The target is a DUF222 domain-containing protein from Actinomycetes.

Target sequence: MPGAGYPEDAPLEDTMSTRADHGHELIPRPEPTPEALRAALAVVAPGRLTEMRAGKDEAFAKAVQWQSLSPVQSWVLLWARDIEIARRPDLSTRYVRARADLEHEDPLIAESALRDLGAVLDEAMNV

Starting nanobody, numbered sequentially along the chain: EVQLVESGGGLVQPGGSLRLSCAASGVTFSDTIMGWFRQAPGKGREFVATHRRSETGSRTNYADSVKGRFTISRDNAGNSVYLQMNSLRAEDTAVYYCLFVSLGPDTPSRVSWYWGQGTQVTVSS

Structure prediction before any mutation:
Amino acid sequence: MPGAGYPEDAPLEDTMSTRADHGHELIPRPEPTPEALRAALAVVAPGRLTEMRAGKDEAFAKAVQWQSLSPVQSWVLLWARDIEIARRPDLSTRYVRARADLEHEDPLIAESALRDLGAVLDEAMNV
Amino acid sequence: EVQLVESGGGLVQPGGSLRLSCAASGVTFSDTIMGWFRQAPGKGREFVATHRRSETGSRTNYADSVKGRFTISRDNAGNSVYLQMNSLRAEDTAVYYCLFVSLGPDTPSRVSWYWGQGTQVTVSS
């Protein structure tokens, strides 16, 4: 079921003449393979490489235990999402703002932040 | 791997009350949001209420349309959320969806987002 993360009525990206362009990419989108994702992470967030390796080791252990590739596939999808956000400053800015605003005392802002968080995560998963 | 089971929907007269329940099976996380959204026919999914539990305490938020009539609560273990709906109106008719969000460390890979299957609430005069 699609969640609150669908970008309903999202505006088209404006021209360079009217506002700052936040749609650029720091690196091209990596292939959704362990090696390509690791290479991309080394560029956009090298401090997270140890976390990525530990998660991979856990996923492989579960795959052997369960005789299923599902844990490895999940690991790939989740890291692909994180890297999609990290490589696109427009997504990373929205993510950081939404996480911060979840604690906002104004319920309208906190509700909007929850919707924005879902939208960013959904956009990152669907590309 | 979290699964959400909603219950408590049904048919009720205007001015009546219902209590929705949602139970999350699986792992309990330290920073989580549970809550309710609703969707009437031909409309988008609308925020109703949320309850956030974190290390700094808990926080509830309500849509203006339900304030004073609906109350969200959460059991002590944090795995179940309830929506007490009083003074129900025809415009409250919708499918109500439970939401569970896990907000792990401040990274996108630790955020988990799950929806329930929905429970129908019908307020009919």

All structures and binding effects described here are computed estimates that have not been tested experimentally.

## Variant 1: S109Q

The starting nanobody is the first reference. It has no reliably modelled placement on the target, so the contacts of its CDR3 residue S109 are unknown. Is predicted binding diminished in the S109Q variant?

No, it is about the same, and the reference stays. The longer polar side chain leaves the placement unresolved.

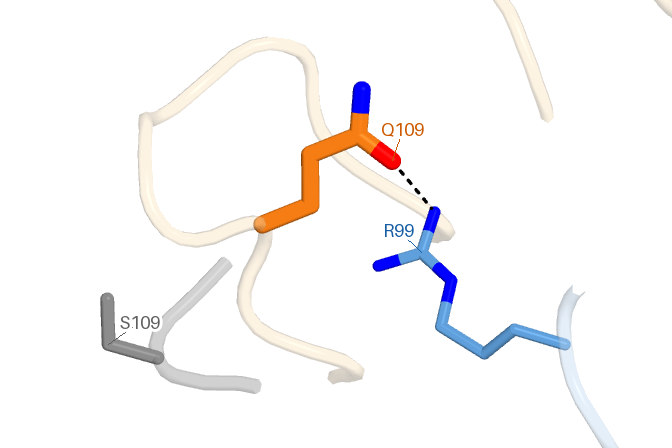
S109Q near target R99, with the old binder overlaid on the new pose (old side chain gray, new orange, target residues blue). In every panel, a dashed line is a polar contact in that particular model; the description keeps to bonds found in a majority of the models.

## Variant 2: R59D/L103F

Binder R59 in CDR2 and L103 in CDR3 have no assignable partners in the reference. Would R59D/L103F be a gain or a loss for predicted binding?

A loss, so the pair is dropped. With the complex still uncertain, contacts cannot show whether the reversed charge or the aromatic ring is responsible.

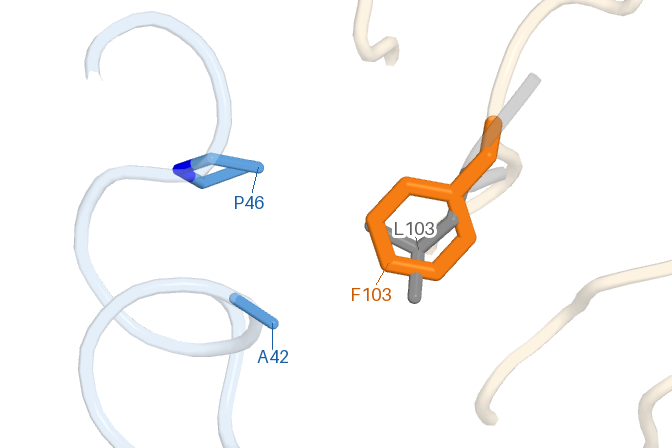
L103F in an overlay, with target A42 and P46.

## Variant 3: I33E/R52S

The partners of binder I33 in CDR1 and R52 in CDR2 are likewise unknown. Does I33E/R52S sacrifice predicted binding strength?

Yes, and neither change is kept. The pair removes a hydrophobic side chain and makes the binder more negative, but no dependable structure explains the loss.

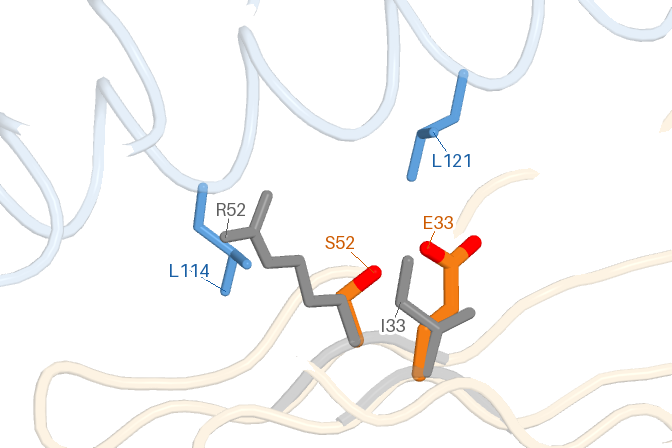
I33E/R52S in an overlay, with target L114 and L121.

## Variant 4: S109G

This change removes the side chain of CDR3 residue S109, whose contacts are undefined. In your opinion, does S109G push predicted affinity up or down?

Up, by a large margin, and this variant becomes the reference. The binder now has a well-defined placement, with the G109 backbone hydrogen-bonding to target Y95 and R99. Glycine's flexibility may help this version of the loop bring its backbone against the target helix.

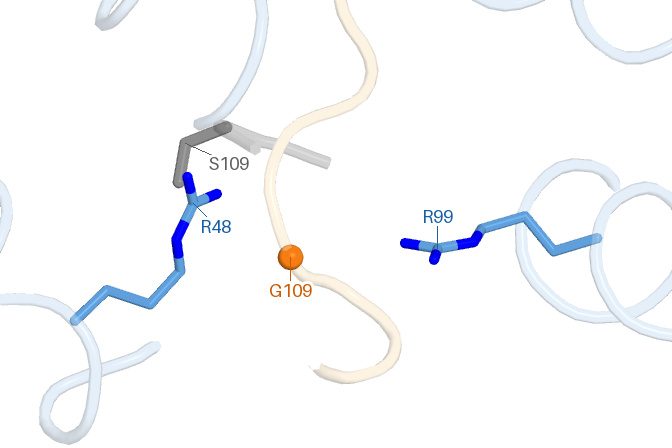
S109G in an overlay, with target R48 and R99.

## Variant 5: S102A/V111T

In CDR3, S102 makes no lasting target contact. V111 rests against target Y95, R99, L117 and L121 and has a backbone hydrogen bond to R81. Does S102A/V111T weaken the modelled interaction?

No, it is predicted to tighten, and both changes join the reference. T111 keeps valine's contacts except the packing against target R99, and adds hydrogen bonds to Y95 and R99. Binder L103 now packs against that arginine, while A102 stays unengaged. Threonine's hydroxyl plausibly suits this partly polar site, but neither change is tested alone.

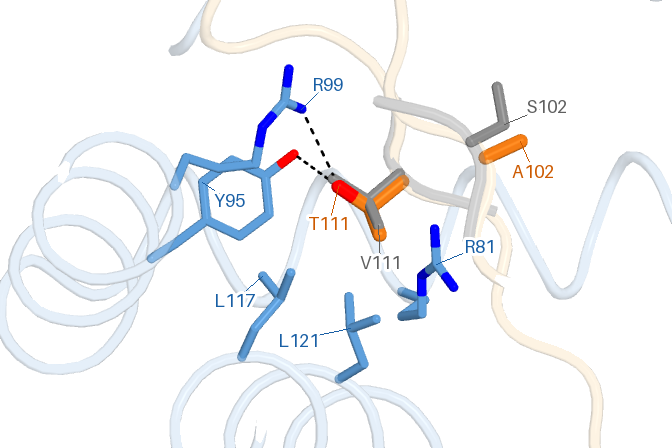
S102A/V111T with target R81, Y95, R99, L117 and L121.

## Variant 6: D106S

Binder D106, in CDR3, has no consistent partner on the target. Tell me whether D106S affects predicted binding.

It seems to: modelled binding weakens greatly, and D106 stays. The binder can no longer be placed reliably. Direct contacts do not explain this, though aspartate may support the loop's shape.

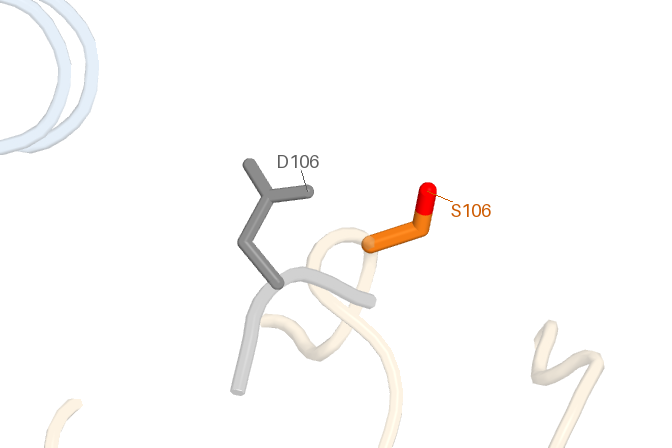
D106S, with the variant overlaid on the reference pose.

## Variant 7: P108L

CDR3 residue P108 lies against target Y95 and V96. Is predicted binding diminished in the P108L variant?

No, it is enhanced, and L108 enters the reference. Leucine itself only grazes target R48. However, binder D106 gains a backbone hydrogen bond to target R99, binder T107 packs against that arginine, and binder T111 gains a backbone hydrogen bond to target Y95. Removing proline's constraint probably lets the neighboring residues fit better.

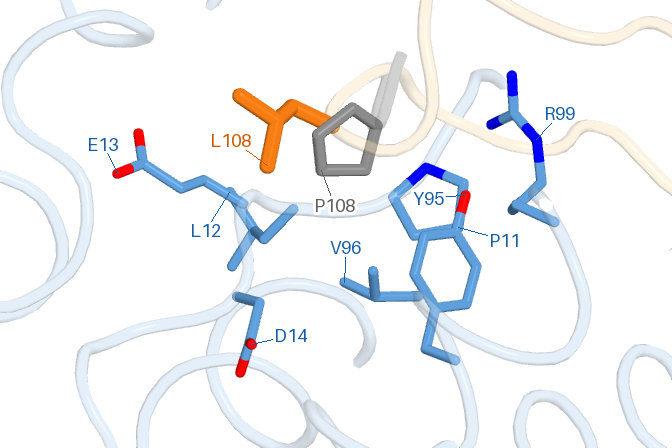
P108L with target residues including Y95, V96 and R99.

## Variant 8: R110Y

CDR3 residue R110 forms a salt bridge with target D82 and leans on W79, close to the target's positively charged R48 and R81. Would R110Y be a gain or a loss for predicted binding?

A loss, so arginine stays. Y110 makes a backbone hydrogen bond to target R99 but lacks arginine's contacts, and binder T111 loses its backbone bond to target Y95. The salt bridge and packing apparently outweigh any repulsion from the nearby arginines.

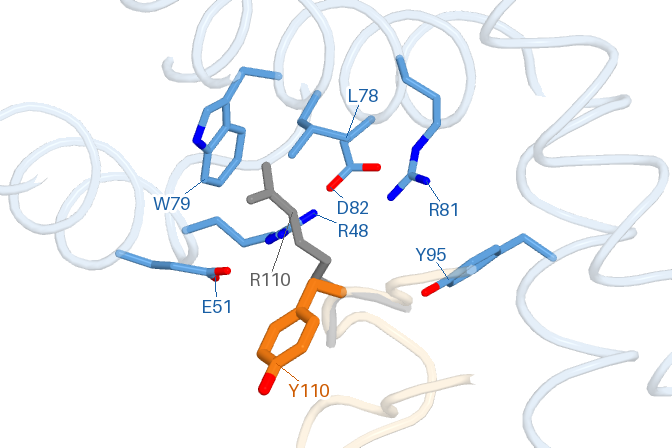
R110Y with target residues including R48, W79, R81 and D82.

## Variant 9: L108F

In the reference, CDR3 residue L108 just brushes target R48. Does L108F sacrifice predicted binding strength?

No, predicted strength is preserved, though without a gain the reference keeps leucine. F108 settles against target V96. The similar showing of leucine and phenylalanine suggests that freedom from proline matters more here than any particular packing.

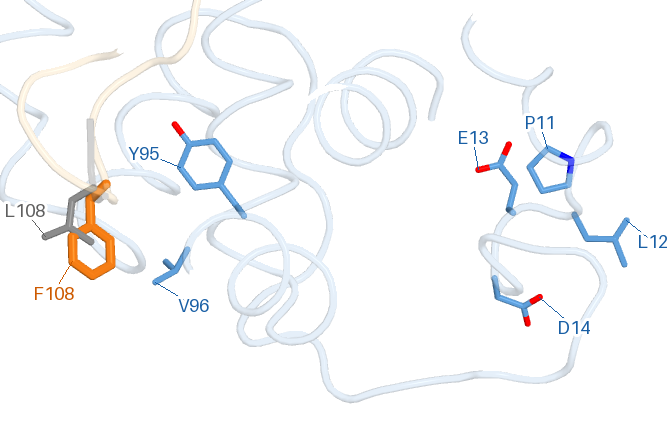
L108F with target P11, L12, E13, D14, Y95 and V96.

## Variant 10: G109S/T111V

Binder G109 has backbone hydrogen bonds to target Y95 and R99. Binder T111 hydrogen-bonds to target R81, Y95 and R99 and packs against Y95, L117 and L121. Do you think G109S/T111V, which restores the starting residues at these CDR3 positions, pushes predicted affinity up or down?

Neither direction, it seems, and the reference stands. Both positions keep their backbone bonds. V111 lacks the hydroxyl's bonds but adds packing against target R99, while binder T107 loses contact with target V96. With A102 and L108 present, the loop appears not to depend on glycine and threonine here.

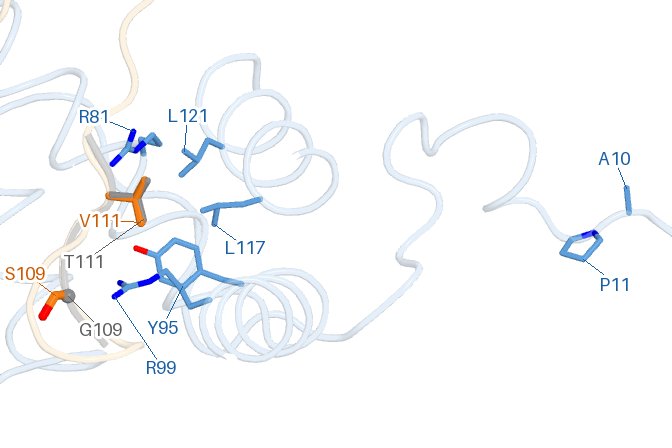
G109S/T111V with target residues including R81, Y95, R99, L117 and L121.

## Variant 11: R110A/Y114S

In CDR3, R110 pairs with target D82 and touches W79, whereas binder Y114 has no persistent target contact. Does R110A/Y114S weaken the modelled interaction?

Yes, severely, and the pair is discarded. A110 offers only a backbone hydrogen bond to target Y95. Binder L108 gains contacts with target R48, A86 and S92, but binder D106 and T107 let go of target R99, and T107 of target V96 too. Losing the salt bridge may shift the loop, although Y114S could contribute indirectly.

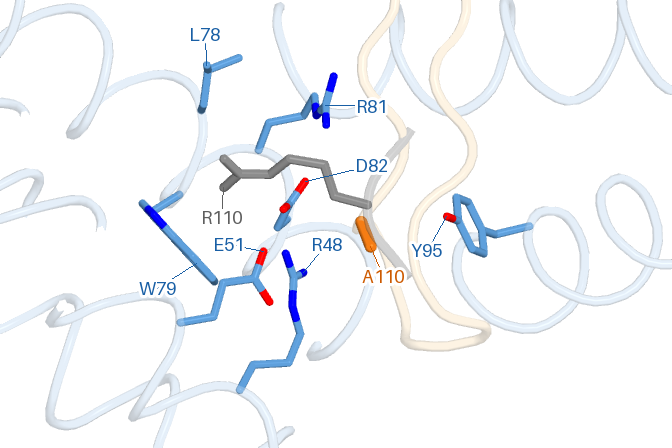
R110A with target residues including W79, D82 and Y95.

## Variant 12: G104A/G109V

The CDR3 glycines G104 and G109 make backbone hydrogen bonds to target R99, and G109 also to target Y95. Tell me whether G104A/G109V affects predicted binding.

It seems to: binding is expected to weaken sharply, so both glycines stay. No trustworthy placement emerges. Serine can be accommodated at 109, but branched valine may crowd the loop, or position 104 may need glycine's backbone angles. The two effects cannot be separated.

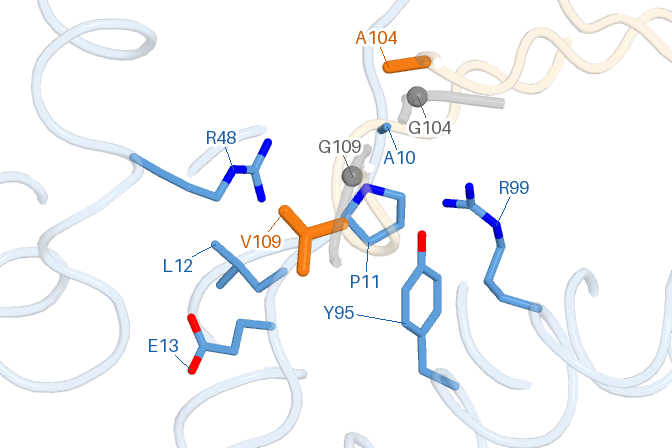
G104A/G109V overlaid on the reference pose, with target residues including R48, Y95 and R99.

## Variant 13: L103K/T111D

CDR3 residue L103 lies against target R99 and L102, while binder T111 sits among target R81, Y95, R99, L117 and L121. Is predicted binding diminished in the L103K/T111D variant?

Yes, greatly, and the reference is unchanged. The complex is too uncertain to assign contacts. Lysine could be repelled by target R99, and aspartate would bring a charge against the target's leucines; either might account for the loss.

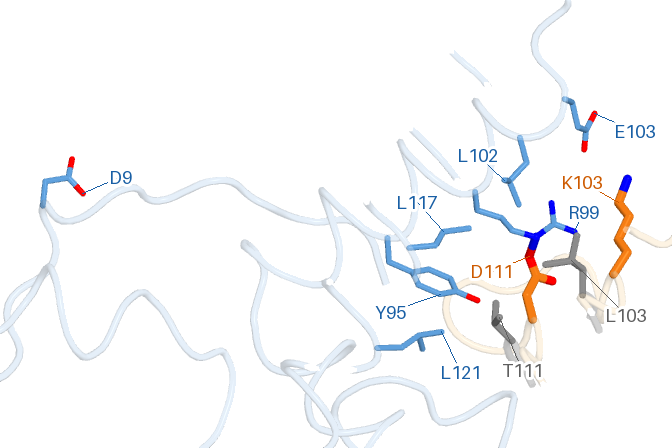
L103K/T111D with target residues including R99, L102, L117 and L121.

## Variant 14: S112K

Binder S112 lies between T111 and W113 in CDR3 and holds no stable contact with the target. Would S112K be a gain or a loss for predicted binding?

A large loss, so serine is retained. K112 finds no steady partner either, but binder T107 and G109 lose their contacts with target R99, and binder T111 loses its backbone bond to target Y95. The long, charged side chain seems to disturb the surrounding loop.

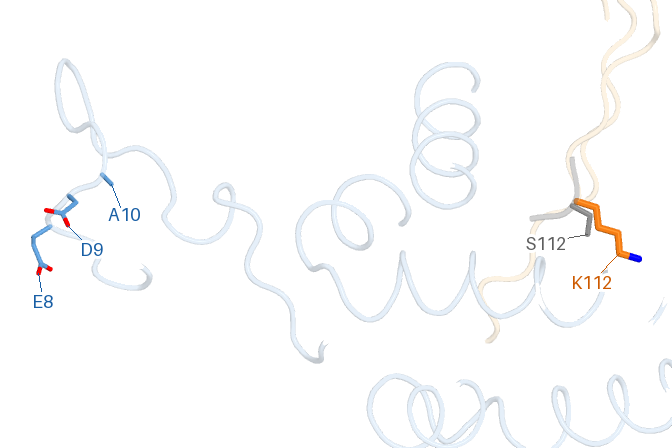
S112K with target E8, D9 and A10.

## Variant 15: R110M/W113F

In CDR3, R110 engages target D82 and W79, and binder W113 spreads across target L114, L117, G118 and L121. Does R110M/W113F sacrifice predicted binding strength?

Yes, a great deal, and neither change is kept. M110 packs against target L78 and W79 without a salt bridge, and F113 reaches only target G118 and L121. Binder T111 loses its backbone bond to target Y95 and its packing against L117, although binder L108 gains a backbone bond to target R48. Both the missing charge and the smaller ring may contribute.

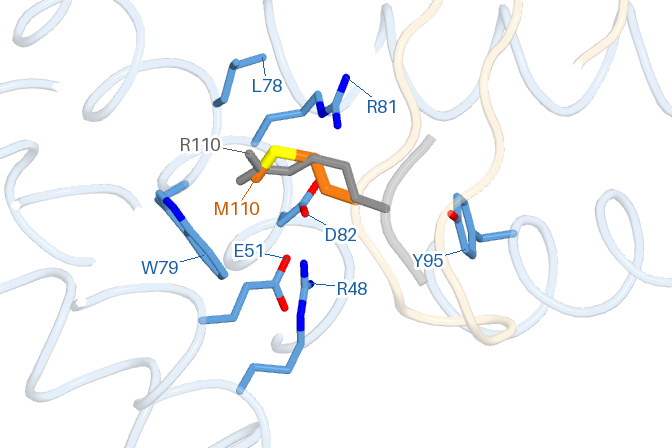
R110M with target residues including L78, W79 and D82.

## Variant 16: L99T

Binder L99, at the base of CDR3, makes only glancing contact with target L114. I'd welcome your view on whether L99T pushes predicted affinity up or down.

Down, steeply, so leucine stays. The binder loses its defined placement. So light a contact hardly explains this; leucine may instead brace CDR3 through packing within the nanobody.

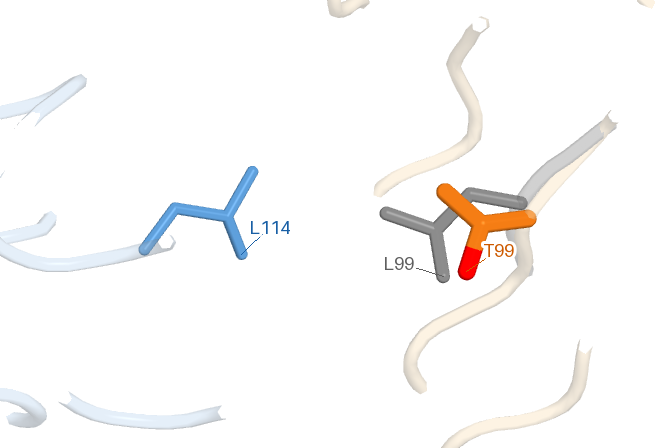
L99T overlaid on the reference pose, with target L114.

## Variant 17: T111L

CDR3 residue T111 combines hydrogen bonds to target R81, Y95 and R99 with packing against Y95, L117 and L121. Does T111L weaken the modelled interaction?

Yes, drastically, and the change is rejected. The new contacts cannot be determined. Since valine is tolerated here, leucine's greater length and different branching are likelier causes than the missing hydroxyl.

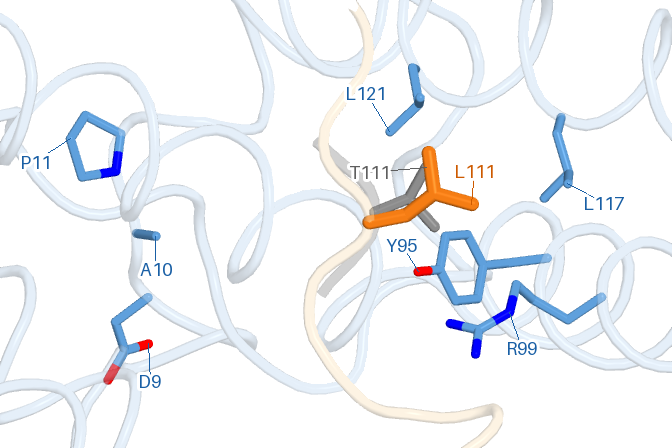
T111L with target residues including Y95, R99, L117 and L121.

## Variant 18: T111N

Asparagine puts an amide in place of binder T111, whose side chain bonds to target Y95 and R99 and touches L117 and L121. Tell me whether T111N affects predicted binding.

It seems to: computed binding is far weaker, and threonine stays. The variant has no dependable placement. Polarity alone appears insufficient at a site that probably needs the compact, branched shape of threonine or valine.

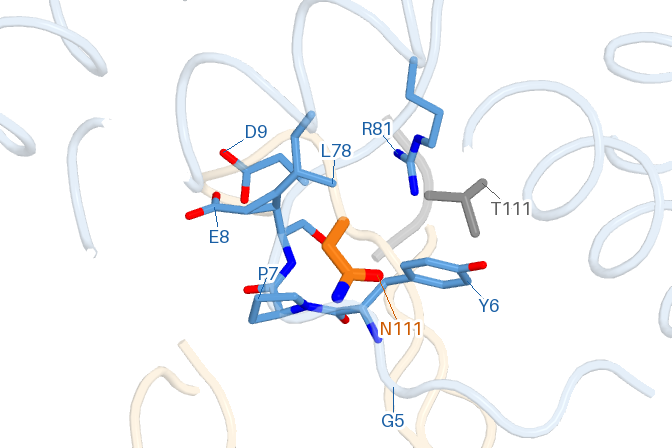
T111N overlaid on the reference pose, with target residues including D9, L78 and R81.

## What the predictions favor

The best design is variant 7, which carries S102A/P108L/S109G/V111T. It has a confidently modelled interface and is predicted to bind far better than the starting nanobody.

Final sequence: EVQLVESGGGLVQPGGSLRLSCAASGVTFSDTIMGWFRQAPGKGREFVATHRRSETGSRTNYADSVKGRFTISRDNAGNSVYLQMNSLRAEDTAVYYCLFVALGPDTLGRTSWYWGQGTQVTVSS

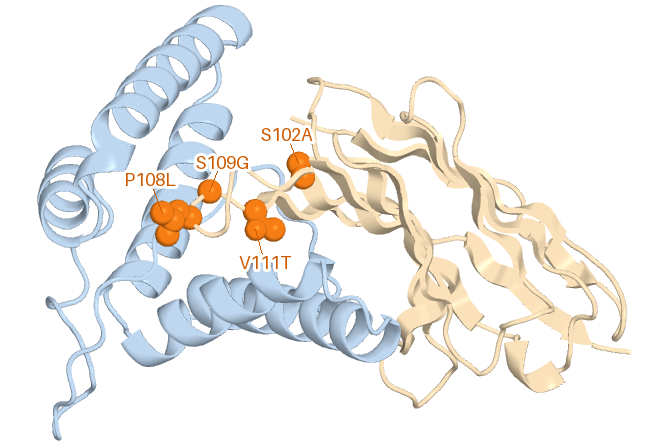
The final complex, with the target pale blue, the binder pale orange and the side chains that differ from the start as orange spheres.

The predictions favor a CDR3 that lays its backbone against the target. Binder G104, D106 and G109 make backbone hydrogen bonds to target R99, while binder L103 and T107 pack against it. Position 108 does better with leucine or phenylalanine than with proline. Position 109 suits glycine, with serine tolerated in the improved loop.

Among the binder's side chains, the models prefer arginine at 110 to pair with target D82, and threonine or valine at 111 to fit against target Y95, L117 and L121. Tryptophan at 113 covers the hydrophobic patch around target G118, though it is never changed alone.

Outside CDR3, binder R52 forms a salt bridge with target E103, and binder R59 hydrogen-bonds to the target backbone from E103 to E105. Binder I33, F37, F47 and N61 pack against target L102, L114, E111 and P107, respectively. These contacts argue for keeping those residues, although none is tested individually.

The predictions disfavor removing the charge at binder position 110, placing leucine or asparagine at 111, and making the paired changes G104A/G109V or L103K/T111D. They also caution against treating binder L99, D106 and S112 as free to vary: these side chains make little or no target contact, yet the change tried at each greatly weakens predicted binding.